A minibinder against a T9SS type A sorting domain-containing protein

The starting design is a 63-residue minibinder that lays a short strand along the edge of a β-sheet in its target, a T9SS type A sorting domain-containing protein from Verrucomicrobiaceae. All structures here are computed, and every verdict on binding is a prediction, not a measurement.

Target sequence: MSSSHAILPHPNLRRTLTMALLWLFAASLPLAANPERQAEHAVLYLAGQYEPEGFDFRSDIWQRDLNPNVGKAVRIQMFKGNDYRICVAVPPQSGVQIEAHLLDTTGKKIEQLIQTTEGSWGSVLHVKPPATGVYMLTIRRSGGAEITIPCSMISGYK

Starting binder sequence: SEDEELREFDKELKEKGAPVQEYDFPKDLSEEELQKELKEVIKELEAEMREKFREFRERKRRQ

This is the structural model for those sequences.
């Protein structure tokens, strides 16, 4: 006989299940949204995979139109000692493919692990900066449809 | 320490809604060409932020 009522559930288990269900539900809603909301939801989907590991993603979401003939470079202040996740996405069903890289304070690529989604609509960069300073995130087309599309970026650290 | 002051400065910039600095570049730049071009941009940004950080530290010392 199993009689559990959700008046006073175990906080960690209920919180974990609620977060997972919310993410699944939220991931299905953007399919009907305009491209700007689709890009926003896509980058939050990527970031959401790291929040359980303790990454703090409460920074503003950056969003700009990505023209097929132009790449974007974005300034990111980073601090030595932090472990970063930098998430970038376009709408997953747009047919647009992107790539992203991080340059250090001397303009050179730094050591970074890049995880790219199937279909290359999004990427997550794993970075432990070797020095406190200004970094540049480069985002450009790597293939796919030749259309202008919104691109979103969010970063987090622990 | 300087690192702690820099973290406070960065936090203040975010709270005040400082604009995100960004640049467009032509898609056809080789990776080497892009790194060279952005190296100068990064140098200018570092100098600008260094000056603003000095102003922040001066304001804090006068409090």
């Amino acid at each position: 006989m199993s009689s559990s009522h959700a008046i006073l559930p175990h906080p960690n288990l209920r919180r974990t299940l609620t977060m997972a269900l919310l993410w699944l539900f939220a991931a299905s809603l953007p399919l009907a949204a305009n491209p700007e909301r689709q890009a926003e939801h896509a980058v939050l989907y990527l970031a959401g995979q790291y929040e359980p590991e303790g990454f703090d993603f409460r920074s503003d979401i950056w969003q700009r139109d990505l023209n097929p003939n132009v790449g974007k470079a974005v300034r990111i202040q980073m601090f030595k000692g932090n472990d970063y996740r930098i998430c970038v996405a376009v709408p997953p069903q747009s047919g647009v493919q992107i790539e992203a890289h991080l340059l250090d304070t001397t303009g050179k690529k730094i050591e970074q692990l890049i995880q790219t989604t199937e279909g290359s609509w999004g990427s997550v960069l794993h970075v432990k900066p070797p020095a406190t300073g200004v970094y540049m995130l480069t985002i450009r087309r790597s293939g796919g449809a030749e259309i202008t599309i919104p691109c979103s970026m969010i970063s987090g650290y622990k | 320490s300087e690192d702690e002051e820099l973290r406070e400065f960065d936090k203040e910039l975010k709270e005040k809604g400082a604009p995100v600095q960004e640049y467009d570049f032509p898609k056809d730049l080789s990776e080497e060409e892009l790194q060279k071009e952005l190296k100068e941009v990064i140098k200018e940004l570092e100098a600008e932020m260094r000056e603003k950080f000095r102003e922040f530290r001066e304001r804090k010392r006068r409090q």

Binder residues Gln21, Tyr23 and Phe25 form backbone hydrogen bonds with the target's Arg75, Ala73 and Gly71, while the binder's Glu22 and Asp24 make salt bridges to the target's Arg64 and Lys72. The first helix rests against target Phe79, and the second crosses target Leu103, Thr105, Val134, Met136 and Thr138. Every substitution is in the binder, and each mutant is built on and compared with the template, the best design up to that point.

Tyr23Leu replaces a strand residue whose ring packs against the target's Met136. Predicted binding is reduced. Leucine keeps the backbone bond to target Ala73 and packs on that residue, but loses Met136, and the binder's Leu45 parts from target Val134. The shorter side chain probably cannot span the space the ring fills.

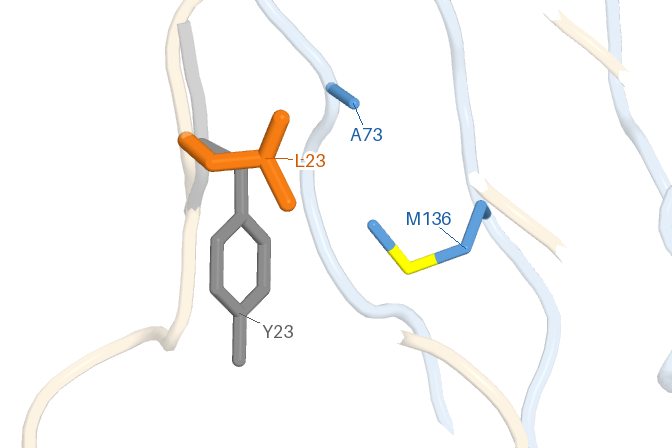
Tyr23Leu with target Ala73 and Met136, showing the old side chain in gray, the new one in orange and target residues in blue. Each close-up shows one of several predicted models, with close polar atoms joined by dashes; some don't hold up in repeat predictions, and the text doesn't count them.

Leu34Gln alters a residue of the second helix that lies against the target's Thr138. Modelled binding suffers. Glutamine gives up that contact for a hydrogen bond to target Arg140, which loses its bond to the backbone of binder Leu29. The binder's Tyr23 and Leu45 also lose packing. One polar bond seems poor compensation for a well-fitted hydrophobic group.

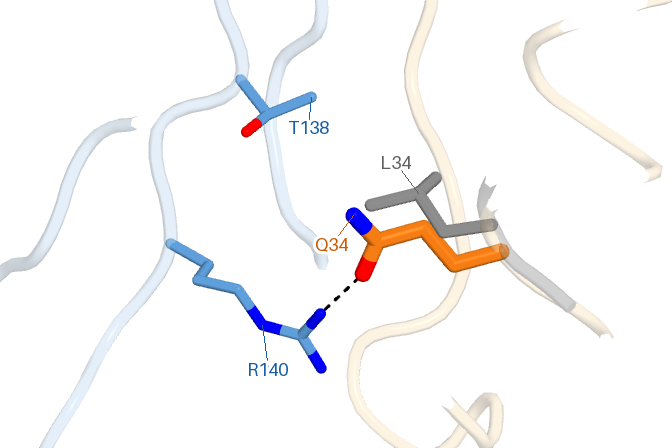
Leu34Gln with target Thr138 and Arg140.

Leu34Trp puts a large ring in place of the same leucine on target Thr138. The prediction makes this a heavy loss. Tryptophan reaches target Leu103 as well as Thr138, but the binder's Phe25 comes away from target Thr138 and Arg140, and the Leu29 bond again disappears. The indole probably crowds its neighbors, so hydrophobicity is not enough at this site.

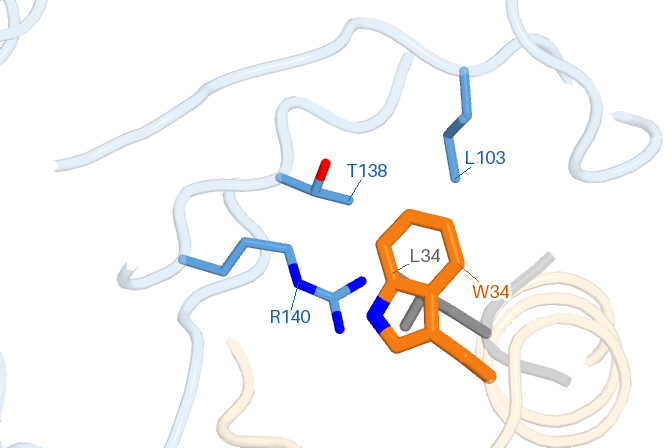
Leu34Trp with target Leu103, Thr138 and Arg140.

Val20Ile adds one carbon to a loop residue, just before the strand, that touches the target's Trp62. Relative to the template, it is predicted to favor complex formation. Isoleucine has the same partner, so no new contact explains the gain, though it may cover the tryptophan more fully. This mutant becomes the template.

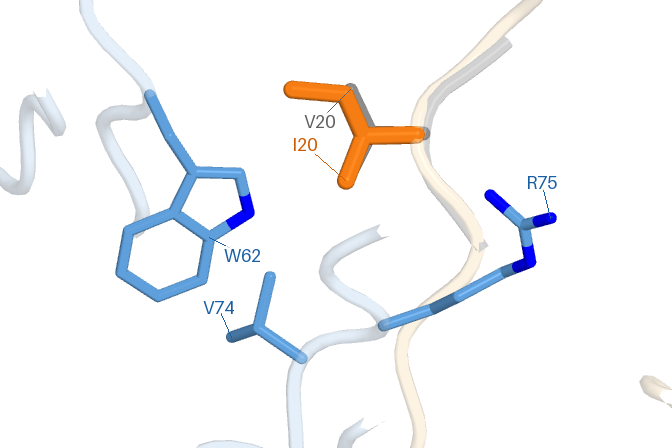
Val20Ile with target Trp62, Val74 and Arg75.

Ile42Val removes one carbon from a residue of the second helix seated on the target's Thr105 and Met136. Computed binding is severely impaired. Valine touches both partners, yet the binder's Leu34, Leu38 and Asp3 lose target Thr138, Ala73 and Thr132, respectively. The binder may settle differently around the altered side chain, although the size of the penalty is hard to explain.

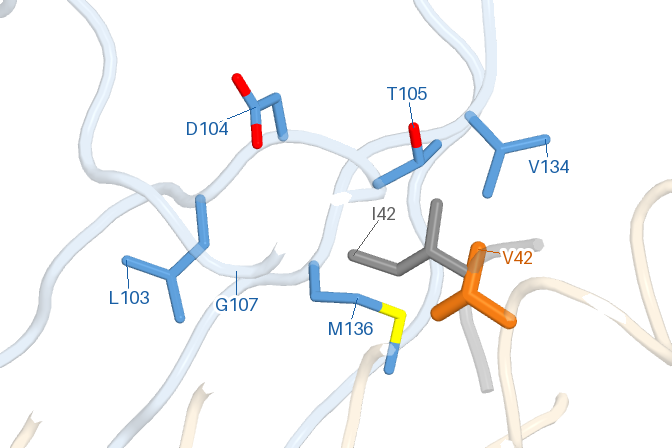
Ile42Val among target Leu103, Thr105, Val134 and Met136.

One mutant combines Leu6Val, Lys39Ile and Ile42Val, at positions that touch target Phe79, Thr106, and the Thr105 and Met136 pair, respectively. The set is expected to lower affinity sharply. Both valines keep their partners, but Ile39 only grazes Thr106, and binder residues Asp3, Arg7 and Asp10 each lose a contact. Ile42Val alone is similarly costly, so the effect of the other two cannot be read.

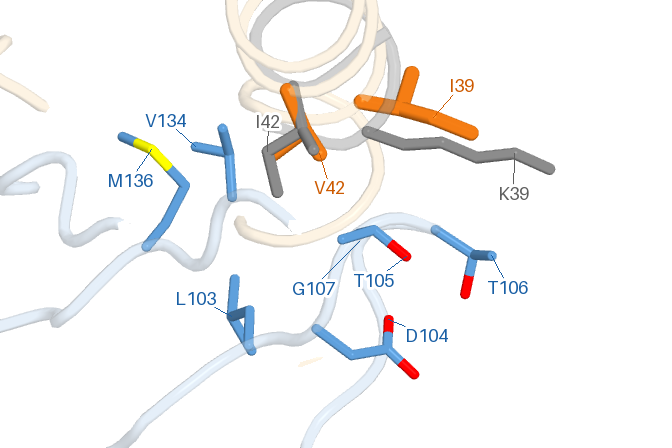
Ile42Val and Lys39Ile with target Thr105, Thr106 and Met136.

Lys27His changes the loop after the strand, where lysine packs on the target's Asn69, bonds through its backbone to Asn69 and Arg140, and forms a salt bridge with target Glu146. Predicted binding is essentially unchanged. Histidine keeps the backbone bonds and trades the salt bridge for packing on target Val70, Arg140 and Arg141 and a hydrogen bond to the Arg141 backbone. The exchange appears even, and the template retains lysine.

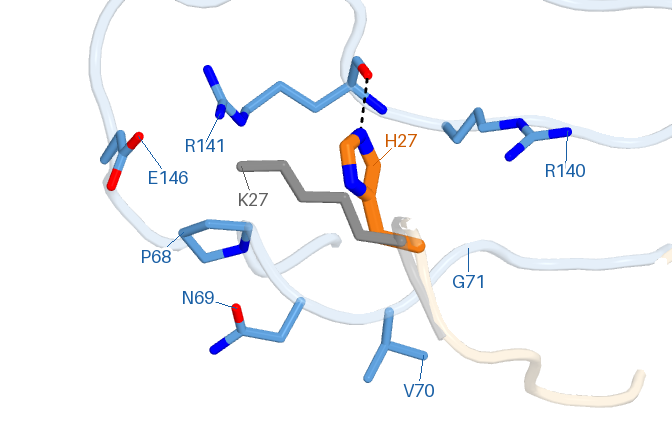
Lys27His with target Asn69, Val70, Arg140, Arg141 and Glu146.

Gln21His replaces a residue that, in the template, packs on the target's Arg75 and hydrogen-bonds to it through both backbone and side chain. Binding suffers in the model. Histidine retains the packing and the backbone bond but not the side-chain bond, and the binder's Lys27 loses its bond to target Arg140. A flexible amide is probably better placed than a rigid ring to accept a bond from this arginine.

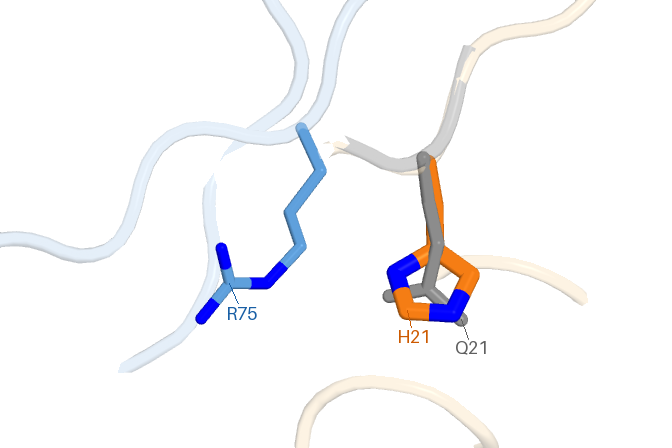
Gln21His with target Arg75.

Ile42Thr introduces a hydroxyl where isoleucine meets target Thr105 and Met136. It counts as a predicted loss. Threonine keeps both contacts and adds a hydrogen bond to the Thr105 backbone, but the binder's Leu34 again leaves target Thr138. The new bond may explain why threonine costs less than the similarly shaped valine, without making up for isoleucine's fit.

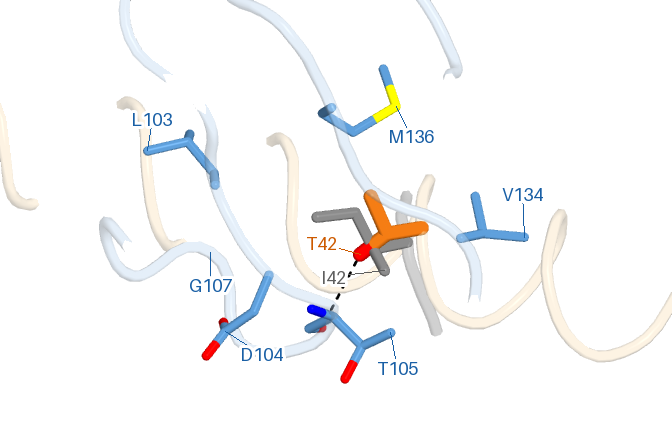
Ile42Thr among target Leu103, Thr105, Val134 and Met136.

Asp3Glu, Arg7Gln and Ile42Leu are made together. In the template, the aspartate bonds to target Thr132, the arginine lies on target Phe79, and the isoleucine sits on target Thr105 and Met136. The combination is computed to disfavor complex formation strongly. All three replacements keep those contacts, but the binder's Leu6 loses Phe79 and its Glu46 loses target Val134. Conservative changes can apparently unsettle both helices, though no single one can be blamed.

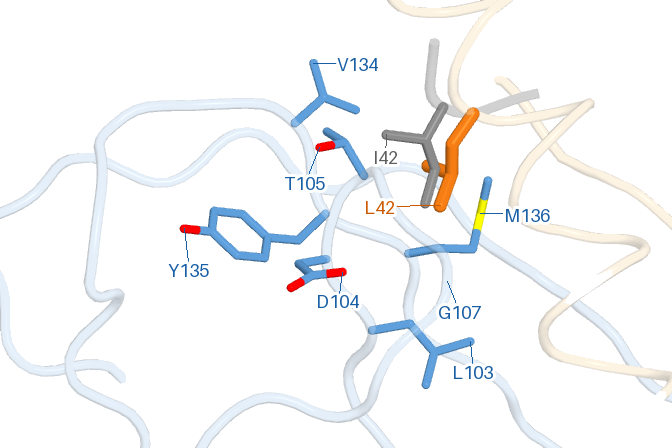
Ile42Leu among target Leu103, Thr105, Val134 and Met136.

Gln35Arg brings a positive charge to a position in the second helix that packs on the target's Leu103. Predicted binding is impaired. Arginine lies against target Gly107 instead, while the binder's Leu34 and Glu46 lose their packing on target Thr138 and Val134. Uncovering Leu103 may be the cost, and the target's nearby Lys108 and Lys109 are unlikely to welcome another cation.

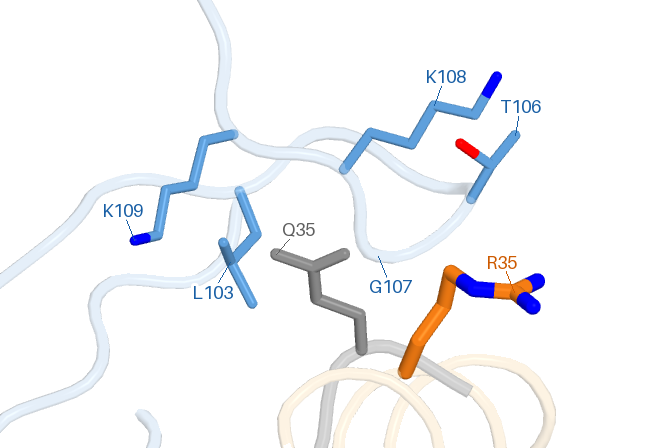
Gln35Arg with target Leu103, Gly107, Lys108 and Lys109.

Ile42Phe places an aromatic ring at the isoleucine's site on target Thr105 and Met136. The model marks it as affinity-reducing. Phenylalanine adds target Val134 and Tyr135 to its partners, but the binder's Tyr23, Leu34 and Leu45 lose target Met136, Thr138 and Arg75. The ring seems to gain its contacts at the expense of its neighbors.

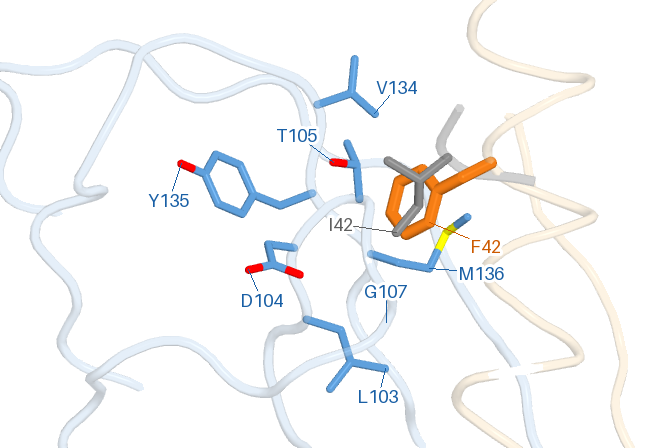
Ile42Phe with target Thr105, Val134, Tyr135 and Met136.

Met49Gln alters a residue farther along the second helix that only brushes the target's Arg75 and Gln77. Predicted binding is improved. Glutamine hydrogen-bonds to both, suggesting that an amide suits this polar patch better than a loosely placed thioether. The substitution joins Val20Ile in the template.

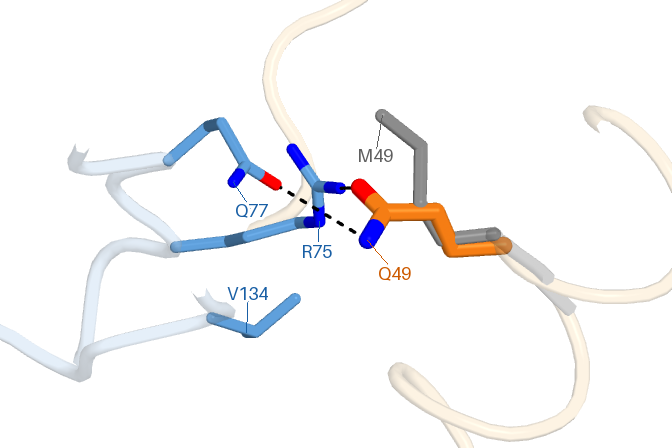
Met49Gln with target Arg75, Gln77 and Val134.

Lys14Ile, Lys27Ser and Glu46Gln arrive in one mutant. Lys14, in the first helix, has no lasting target contact; Lys27 holds target Asn69 and Arg140; and Glu46 packs on target Val134 and bonds to its backbone. Modelled binding improves. Ile14 now packs on target Arg58, and Ser27 keeps the old contacts while adding hydrogen bonds to the backbone of target Pro68, Val70 and Gly71. Gln46 retains only the packing, and the binder's Gln49 loses its bond to target Arg75. A small hydroxyl plausibly fits the target's loop well, but the credit cannot be divided. All three enter the template.

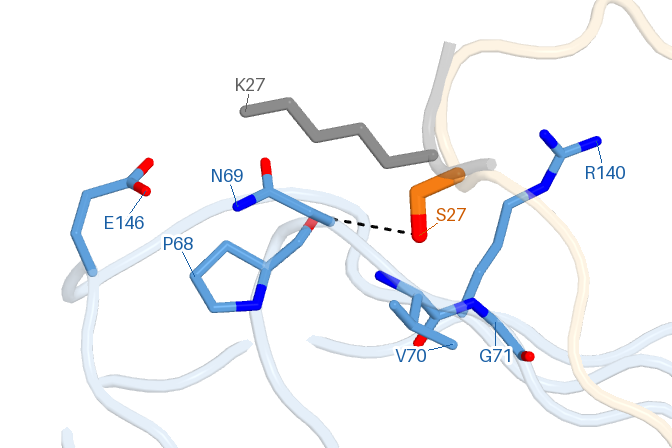
Lys27Ser with target Pro68, Asn69, Val70, Gly71 and Arg140.

Ile42Ala cuts the side chain on target Thr105 and Met136 down to a methyl group. The prediction is a loss for binding. Alanine touches only Thr105, and the binder's Tyr23 also loses Met136, although its Leu45 gains that contact. Valine costs more on an earlier template, so volume alone does not order these results; isoleucine's particular shape seems to matter.

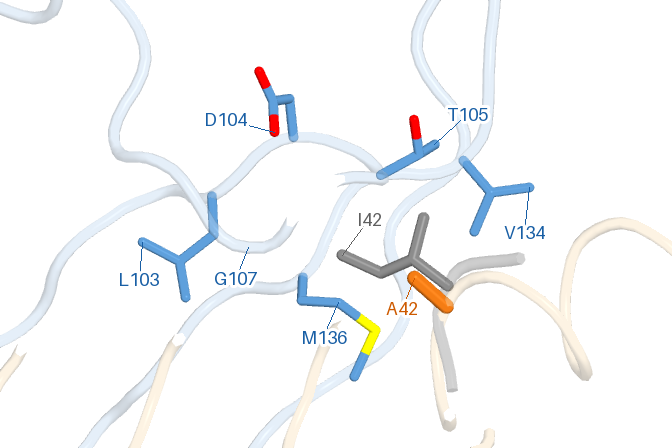
Ile42Ala among target Leu103, Thr105, Val134 and Met136.

Glu22Asp shortens a strand residue that packs on the target's Trp62 and Arg64, with a hydrogen bond to the first and a salt bridge to the second. In the model, complex formation is unaffected. Aspartate keeps all these interactions and also touches target Val74, so the carboxylate appears to matter more than its reach. Glutamate stays in the template.

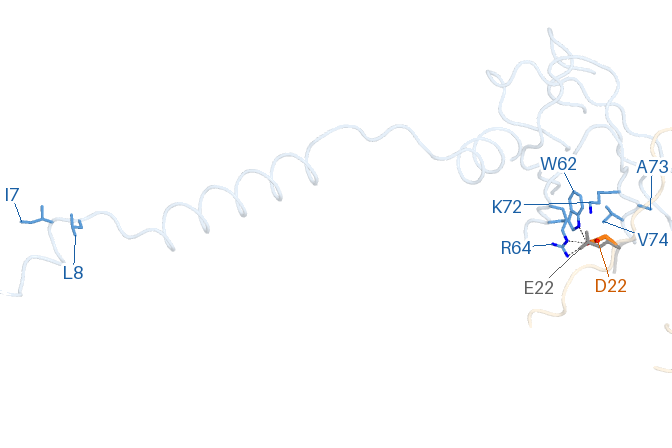
Glu22Asp with target Trp62, Arg64 and Val74.

Tyr23Trp enlarges the ring that lies on target Met136. Predicted binding is preserved. Tryptophan keeps that contact and the backbone bond, and adds packing on target Ala73 and Arg75, while the binder's Asp24 stops packing on target Lys72. Read beside the leucine mutant, this suggests that either ring serves because both reach Met136. The template keeps tyrosine.

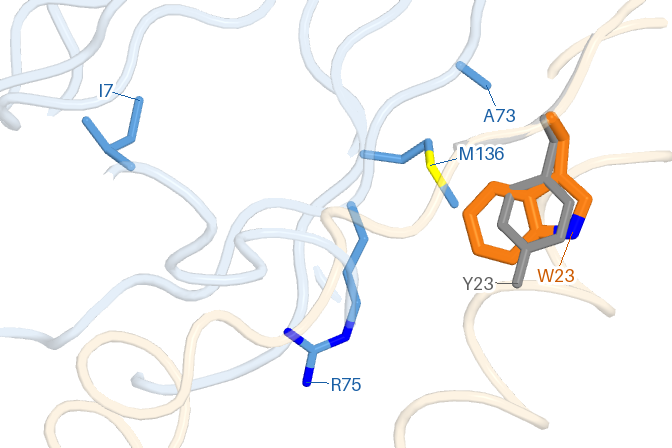
Tyr23Trp with target Ala73, Arg75 and Met136.

Val41Ile lengthens a residue of the second helix that scarcely meets the target's Met136. It is computed to be neutral for affinity and is not adopted. Isoleucine is just as marginal a contact, although the binder's Gln46 picks up target Thr105. The position probably lies too far toward the rim for one carbon to count.

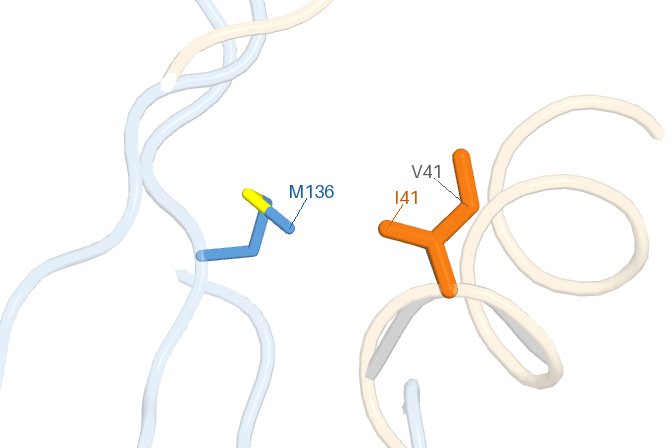
Val41Ile with target Met136.

Arg7Pro, Glu22Ile and Phe25Trp are combined. Arg7 packs on target Phe79 and bonds to target Asn82 and the Lys80 backbone, Glu22 engages target Trp62 and Arg64, and Phe25 lies among target Gly71, Lys72, Ala73, Thr138 and Arg140. Predicted binding is greatly reduced. Proline, which also tends to disrupt helices, has almost no hold on the target. Isoleucine packs but forfeits the hydrogen bond and salt bridge, and tryptophan gains a bond to the Lys72 backbone while losing Thr138. The binder's Glu31 also loses its salt bridge to target Lys109. Any of the three could contribute.

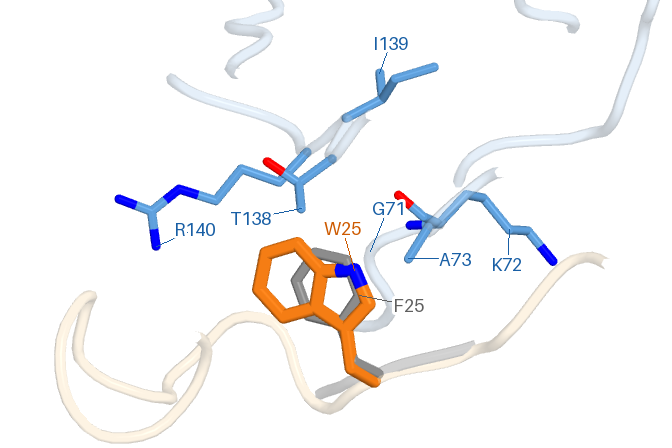
Phe25Trp with target Gly71, Lys72, Ala73, Thr138 and Arg140.

The best design overall carries Lys14Ile, Val20Ile, Lys27Ser, Glu46Gln and Met49Gln. Its interface is modelled with confidence, and its predicted binding is far better than that of the starting design.

Final binder sequence: SEDEELREFDKELIEKGAPIQEYDFPSDLSEEELQKELKEVIKELQAEQREKFREFRERKRRQ

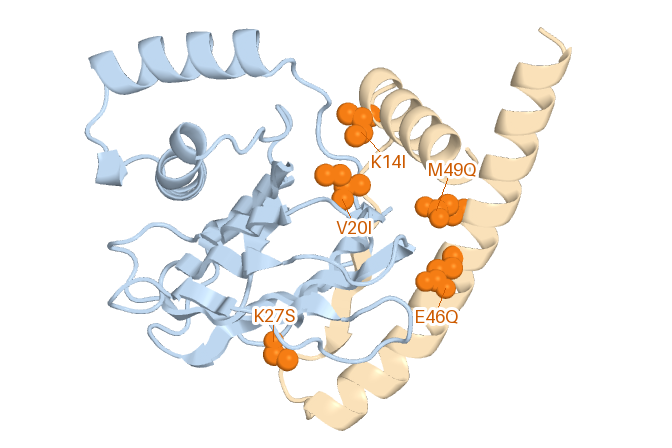
The final complex, with the target in pale blue, the binder in pale orange and side chains that differ from the start as orange spheres.

For this target, the predictions favor a binder strand paired with target Gly71, Ala73 and Arg75, carrying glutamine at position 21, an acidic residue at 22 and an aromatic ring at 23, with Asp24 and Phe25 retained. The second helix does best with closely fitted aliphatic groups, Leu34 on target Thr138 and Ile42 on target Thr105 and Met136, and with Gln35 over target Leu103.

The predicted gains lie around this core: isoleucine at binder position 20 against target Trp62, an amide at 49 beside target Gln77, and Ile14, Ser27 and Gln46 as a group. The predictions argue against shrinking, enlarging or adding polarity to position 42, against a polar or bulky residue at 34, and against leucine at 23, histidine at 21 or arginine at 35. A side chain that gains contacts of its own tends not to help when its neighbors lose theirs.